Researcher: The target is a PIN domain-containing protein: MRQSPFTAVYDACVLYPAPLRDFLMWLGLSGRFRARWSTQIHEEWKRNLLINRPDLRPDQVDRTSALMDQAIPDGLVSDYEALIAGLRLPDPDDCHVLAAAIRCGASVIVTFNEKDFPQAALAPFGIEAQHPDLFIDNLFDLDAAAVVSAAQKQRAQLKSPPLDVDRYLDALLRQGLVQTVKALSTYRTIL

The starting binder, a 65-residue miniprotein, is: SSLEEDFRILIELIRKADDDDSADDIADRMESVARKHADEDSDDASILYLMVLILLTQYYNIYFF

Structure prediction before any mutation:
């Protein structure tokens, strides 16, 4: 049991897919940890979205990131850029994520790309990279009610189309949340 | 309560949306509702902004299921 909440930085790759992002946002509102990101992280996932969806207007996508910042007003990390030059990662374009994590005192970077954040590079700062399935499954062990509540809230907001429990869990499974879906399935009657 | 009524209004707006002009108008109204609660510093302002985010991304057809 923790005396105070830990801090997790969300990498752009976990914010790009809307079903995963929205679940991570609900989890961030649970109060069990502090969710963090940066404008550079926003710009990465927004850029990729516009490449894959050229029909979207930039103002639509910018409105989306602005709503994230309004929902978790303490979520934006700034004043980390001076740290970037001293960091070494397999892809130097990821160093801003690590810099933001150091700046905000994060213990976790939530990312699909764990190999881009090797333990040897992160451990001196007390940070580890976690796949989102591991991250959420660890939250489930910590506070199952908080994770179940986040899932309930997310499913309740899906209107185009509404999803029944099985389709909702399948949507999470398609995001690679295998252990998370297994755990949530034991609570399916209240989802 | 004021929050319960604002949630009901948002739900009714989403049920009526059926084109791009409707989606933009609904987004403006949803943000206005969320801003009202943010100014009051209610515990629920964060929830409303996240609800607007999720509803808006469905109307922009960004949600992939």
């Amino acid at each position: 049991m923790r005396q105070s909440p830990f801090t997790a930085v969300y990498d752009a790759c976990v914010l790009y897919p809307a079903p995963l992002r929205d679940f991570l946002m609900w989890l961030g509102l649970s109060g069990r940890f502090r969710a963090r990101w940066s404008t550079q992280i926003h710009e990465e996932w927004k850029r990729n979205l516009l490449i894959n969806r050229p029909d979207l207007r930039p103002d639509q996508v910018d409105r989306t990131s602005a709503l994230m910042d309004q929902a978790i007003p303490d979520g934006l990390v700034s004043d980390y850029e001076a740290l970037i030059a001293g960091l070494r990662l397999p892809d130097p374009d990821d160093c801003h994520v690590l810099a933001a994590a150091i700046r905000c005192g994060a213990s976790v970077i939530v990312t699909f790309n764990e190999k881009d954040f090797p333990q040897a590079a992160l451990a001196p700062f007390g940070i580890e990279a976690q796949h989102p399935d591991l991250f959420i499954d660890n939250l489930f062990d910590l506070d199952a009610a908080a994770v179940v509540s986040a899932a309930q809230k997310q499913r309740a907001q899906l209107k185009s189309p509404p999803l029944d429990v099985d389709r909702y869990l399948d949507a999470l499974l398609r995001q690679g949340l295998v252990q998370t879906v297994k755990a949530l399935s034991t609570y399916r009657t209240i989802l | 309560s004021s929050l319960e009524e604002d949630f009901r209004i948002l739900i009714e707006l989403i049920r009526k949306a059926d084109d791009d002009d409707s989606a933009d108008d609904i987004a403006d109204r949803m943000e206005s509702v969320a801003r009202k609660h943010a100014d009051e510093d209610s515990d629920d302002a964060s929830i409303l902004y996240l609800m607007v985010l999720i509803l808006l991304t469905q109307y922009y057809n960004i949600y992939f299921f």

Where does it sit?

Modeller: Its third helix lies across target M25, W26, L29 and L67, between the loops bearing R53 and K159. Its second helix forms salt bridges with target R57 and R63. All structures and outcomes here are computed, not measured.

Researcher: Does the mutant with I14→Y, L50→F and I54→T lose affinity?

Modeller: Yes, a loss is predicted. Y14 leaves target K159. F50 keeps its neighbours and adds target D22, while T54 hydrogen-bonds to D22 but loses target W26, as does binder M51. Poorer coverage of that ring may be the cost.

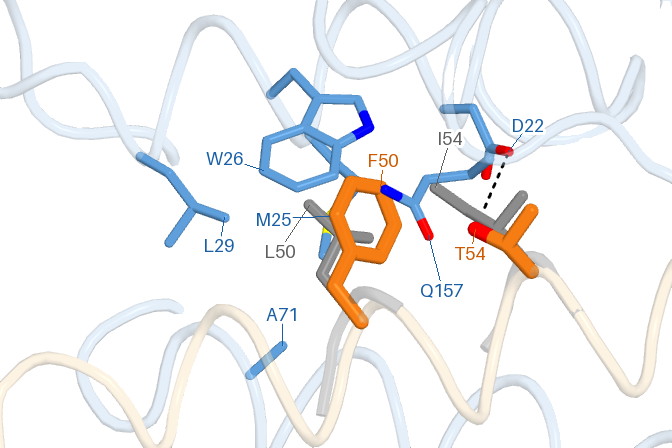
L50→F and I54→T near target D22, W26 and Q157, with old side chains gray, new ones orange and target residues blue. The close-ups each come from a single predicted structure, whose polar contacts are dashed; the description keeps to bonds found in a majority of the models.

Researcher: What does A34→H do to the strength of the complex?

Modeller: It is predicted to strengthen it, making this the current lead. Neither residue, in the second helix, touches the target steadily, so the cause is unclear. Elsewhere, the backbones of binder I14, R15 and A17 gain hydrogen bonds to target K159, while the salt bridge to target R57 disappears.

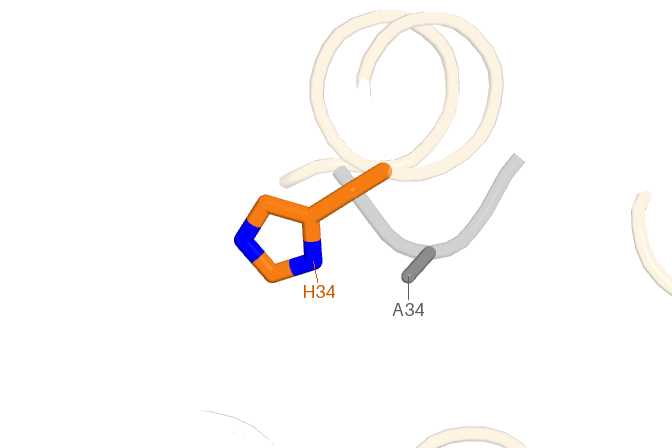
A34→H, with the old binder overlaid on the new pose and no target residue close enough to draw.

Researcher: If the current lead acquires L50→Q, I54→V and I62→E, which way does binding move?

Modeller: Sharply downward, the prediction says, with no reliable pose. In the lead, L50 and I54 cover target W26, and loop residue I62 meets target L49 and L56. Polar or smaller side chains may weaken both greasy patches.

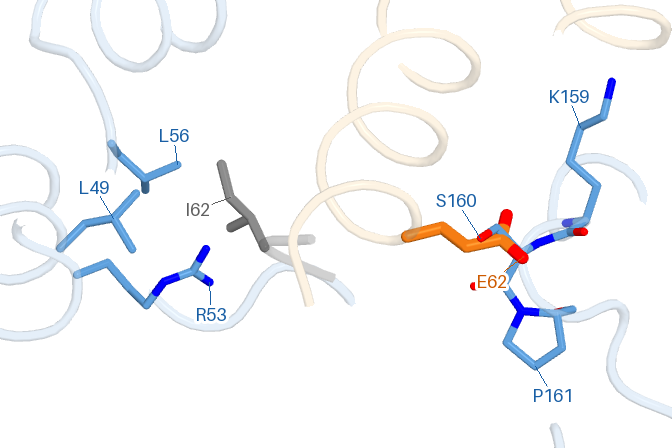
I62→E, overlaid on the earlier pose, near target L49, R53 and L56.

Researcher: After Q58→L, does the binder attach better?

Modeller: No, it is predicted to attach far less well. Late in the third helix, Q58 hydrogen-bonds to the backbone of target Q157, K159 and S160. Leucine still touches target L158, but its side chain cannot make those bonds, which probably anchor this end.

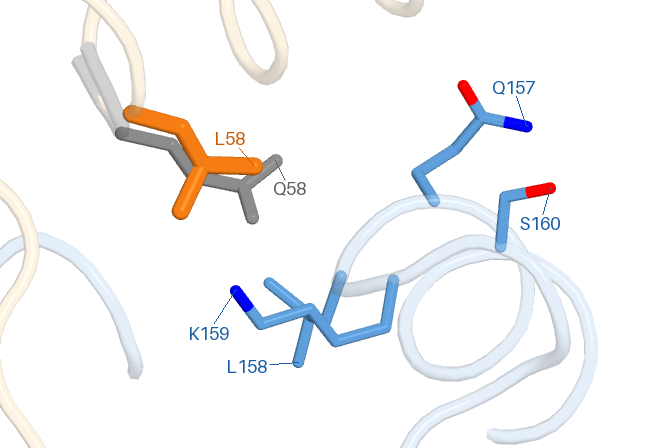
Q58→L beside target Q157, L158, K159 and S160.

Researcher: How do you rate I47→T, F64→S and F65→Q?

Modeller: Harmful, by prediction. T47 still meets target W26. In the binder's tail, S64 gives up target P19, P161 and L163, and Q65 keeps R53 but loses target Y16, L49 and N52. Shedding both aromatic rings may be responsible.

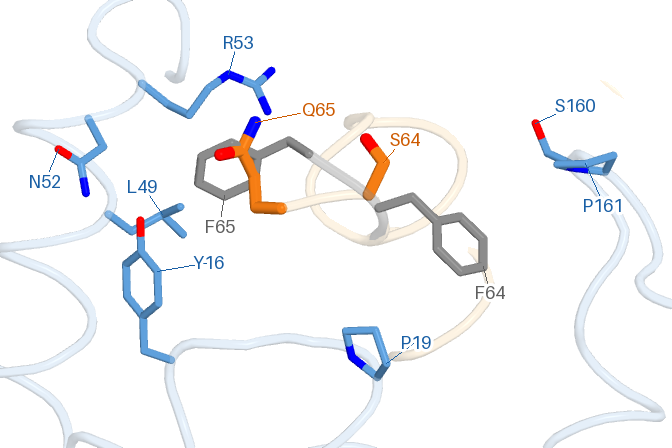
F64→S and F65→Q near target Y16, P19, R53 and P161.

Researcher: Do Y49→F, N61→G and F65→Q improve binding, or are they a liability?

Modeller: They are a predicted liability. F49 stays against target Q70 and A71 but loses L67, and Q65 only grazes target R53. G61 keeps the backbone hydrogen bond to R53, which needs no side chain. The blame cannot be divided.

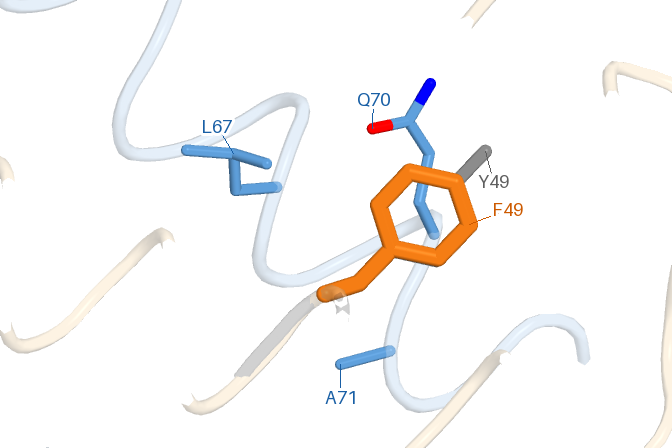
Y49→F beside target L67, Q70 and A71.

Researcher: Is affinity lost with I47→L, Q58→L and F65→L?

Modeller: Yes, a large loss is expected. L47 keeps target W26, but L65 has little contact, and binder D24 and D28 lose their salt bridges to target R63. L58 again lacks the loop hydrogen bonds, and it is very damaging even alone.

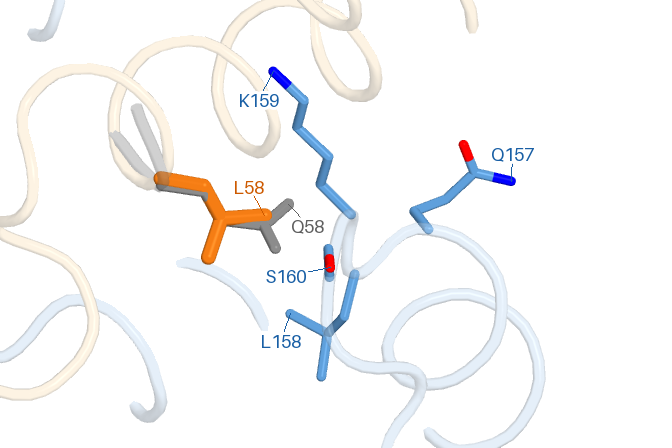
Q58→L against the target segment from Q157 to S160.

Researcher: What do E31→P, N61→Y and I62→T do to the complex?

Modeller: They greatly weaken it in the model. P31 loses the salt bridge to target R63, and proline may distort the second helix. Y61 takes over target L49 and L56 from residue 62 and hydrogen-bonds to target T64, but the binder's backbone bonds to target R53 and K159 are lost.

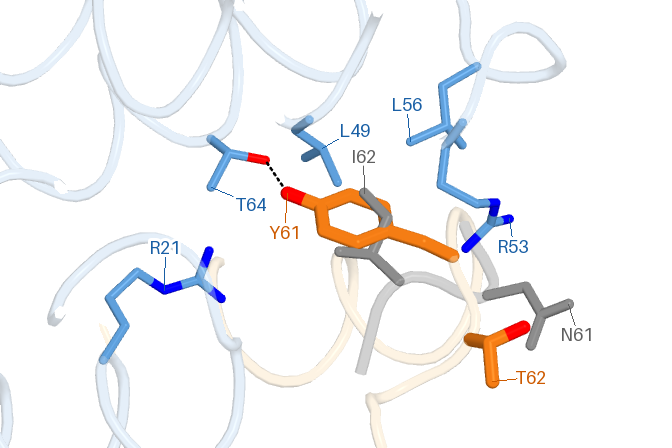
N61→Y and I62→T near target L49, R53, L56 and T64.

Researcher: Suppose the current lead takes only L50→Q. Where does binding go?

Modeller: Steeply down, by prediction, with no trustworthy pose. L50 rests on target M25, W26 and L29. An amide there probably pays for shedding water without enough in return.

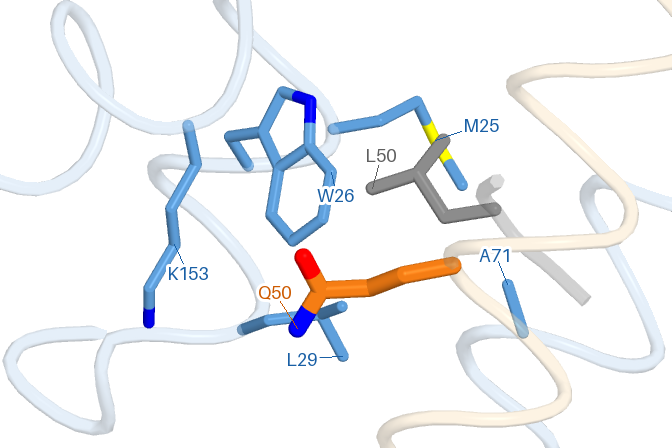
L50→Q, overlaid on the earlier pose, near target M25, W26 and L29.

Researcher: With E31→F, L50→Q and L56→Y, does it attach better?

Modeller: Yes, it is predicted to, and this becomes the current lead. F31 trades the salt bridge to target R63 for packing on target A66 and L67. Y56 keeps target R63 and L67 and adds Q60. Q50 hydrogen-bonds to the backbone of target D22 while touching W26 and L29.

Since L50→Q alone fares badly, the new rings may steady a pose that satisfies its amide, or simply outweigh its cost. Neither ring can be credited separately.

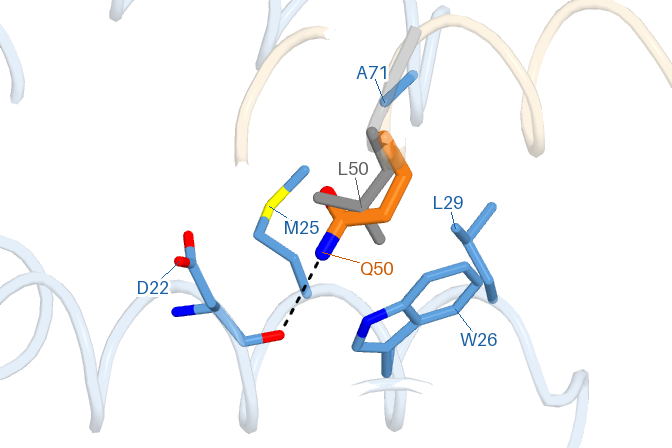
L50→Q among target D22, M25, W26 and L29.

Researcher: What is your rating of Y59→K, N61→G and F65→Q?

Modeller: Very harmful, the model suggests, and the pose becomes uncertain. In this lead F65 has no steady target contact, while Y59 lies against target K159 and S160. Lysine there might repel K159, and glycine might loosen the loop that binds target R53.

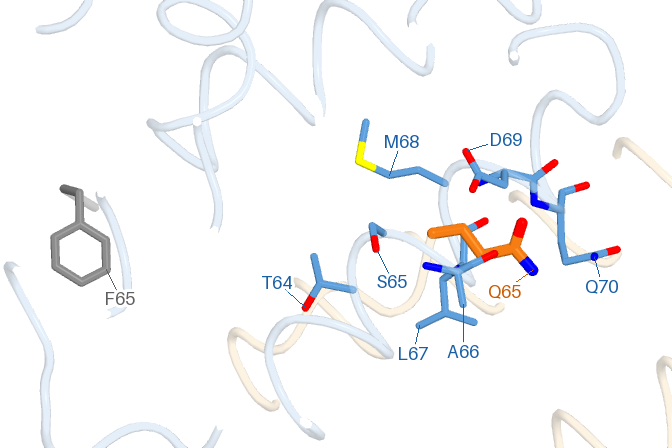
F65→Q, overlaid on the earlier pose, with target T64 through Q70.

Researcher: Are Y49→F, M51→K and N61→G an improvement or a liability?

Modeller: A severe predicted liability, leaving no dependable pose. M51 lies on target W26 and Q157, where a partly buried charge could be costly. Y49 also loses its hydroxyl near target Q70 and N61 its side chain, so the cause is unresolved.

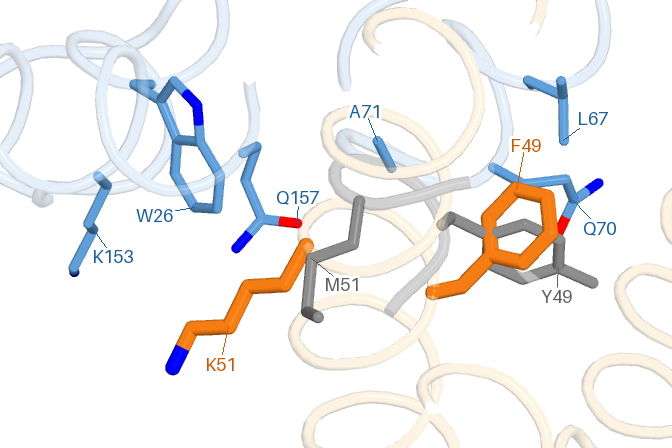
Y49→F and M51→K, overlaid on the earlier pose, near target W26, Q70 and Q157.

Researcher: Does the mutant carrying R8→K, A27→V and T57→S lose affinity?

Modeller: Yes, heavily, according to the prediction. Residue 8 stays off the interface, V27 adds target L67 to R63, and residue 57 remains a marginal contact. Binder A17 and Y59 lose target K159, and binder L53 loses target M25, but these changes hardly explain so large a drop.

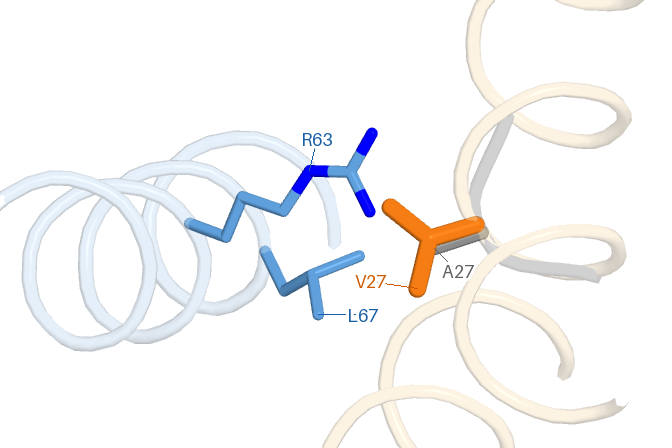
A27→V beside target R63 and L67.

Researcher: How do Y49→F, L55→K and N61→M affect the complex's strength?

Modeller: They are predicted to weaken it greatly. The pose shifts, F49 only brushes target L67, and M61 loses the backbone bond to target R53. K55 loses a faint contact with target K159, possibly through charge repulsion.

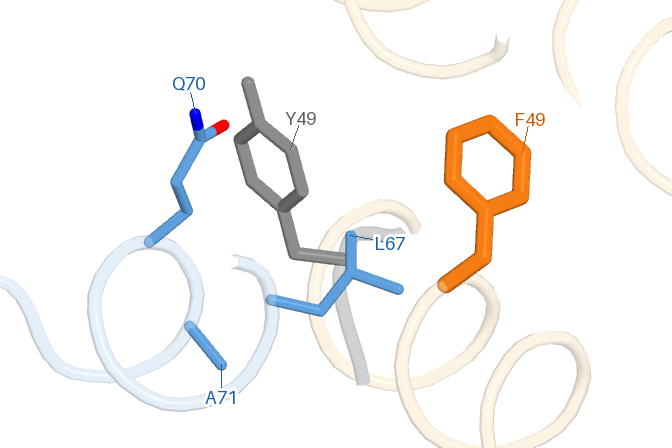
Y49→F near target L67, Q70 and A71.

Researcher: If the current lead acquires just I62→E, which direction does binding take?

Modeller: Far downward in the model, with no convincing pose. I62 packs against target L56. A carboxylate probably suits that nonpolar contact poorly, even with target R53 nearby.

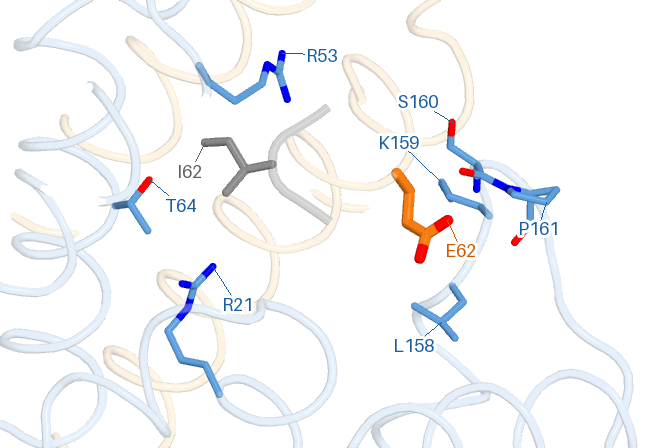
I62→E, overlaid on the earlier pose, near target R21, R53 and K159.

Researcher: Does it attach better after L53→M, I54→M and I62→T?

Modeller: No, far weaker attachment is predicted, and no pose is dependable. Binder L53 sits among target M25, T64, L67 and M68, and I54 against target D22, W26 and Q157. Flexible methionines may fit less snugly, and threonine offers target L56 less nonpolar surface.

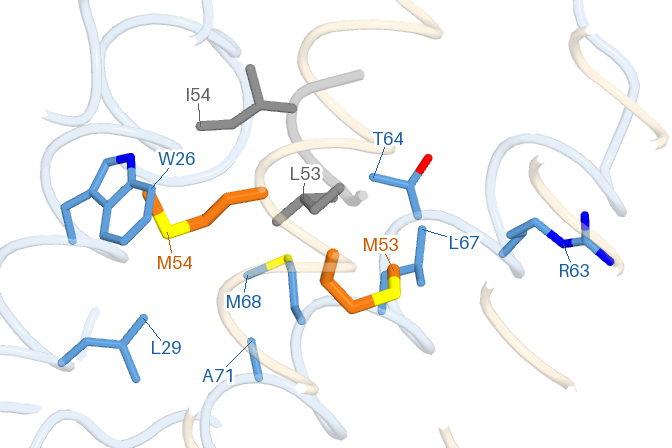
L53→M and I54→M, overlaid on the earlier pose, near target W26, L67 and M68.

Researcher: Which design is best overall?

Modeller: The one carrying E31→F, A34→H, L50→Q and L56→Y, predicted to bind far better than the start, with a confident interface: SSLEEDFRILIELIRKADDDDSADDIADRMFSVHRKHADEDSDDASILYQMVLILYTQYYNIYFF

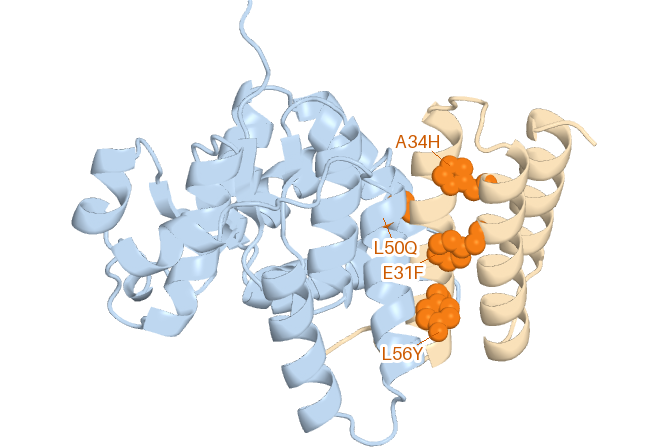
The final complex, target pale blue and binder pale orange, with side chains that differ from the start as orange spheres.

Researcher: What does this target want from a binder?

Modeller: The predictions favor nonpolar side chains at binder 47, 51, 53 and 54, covering target M25, W26, L67 and M68. The clearest single requirements are glutamine at 58, bonding to the target's 157–160 backbone, and a nonpolar residue at 62 against target L56.

They also favor histidine at 34, and aromatics at 31 and 56 together with glutamine at 50. The best design keeps binder D24 and D28 paired with target R63, and Y63 against target P19 and Q154.

Avoid leucine at 58, glutamate at 62, and glutamine at 50 without its accompanying rings. Lysine at 51, 55 or 59, proline at 31 and phenylalanine at 49 are suspect, though each appears only alongside other replacements.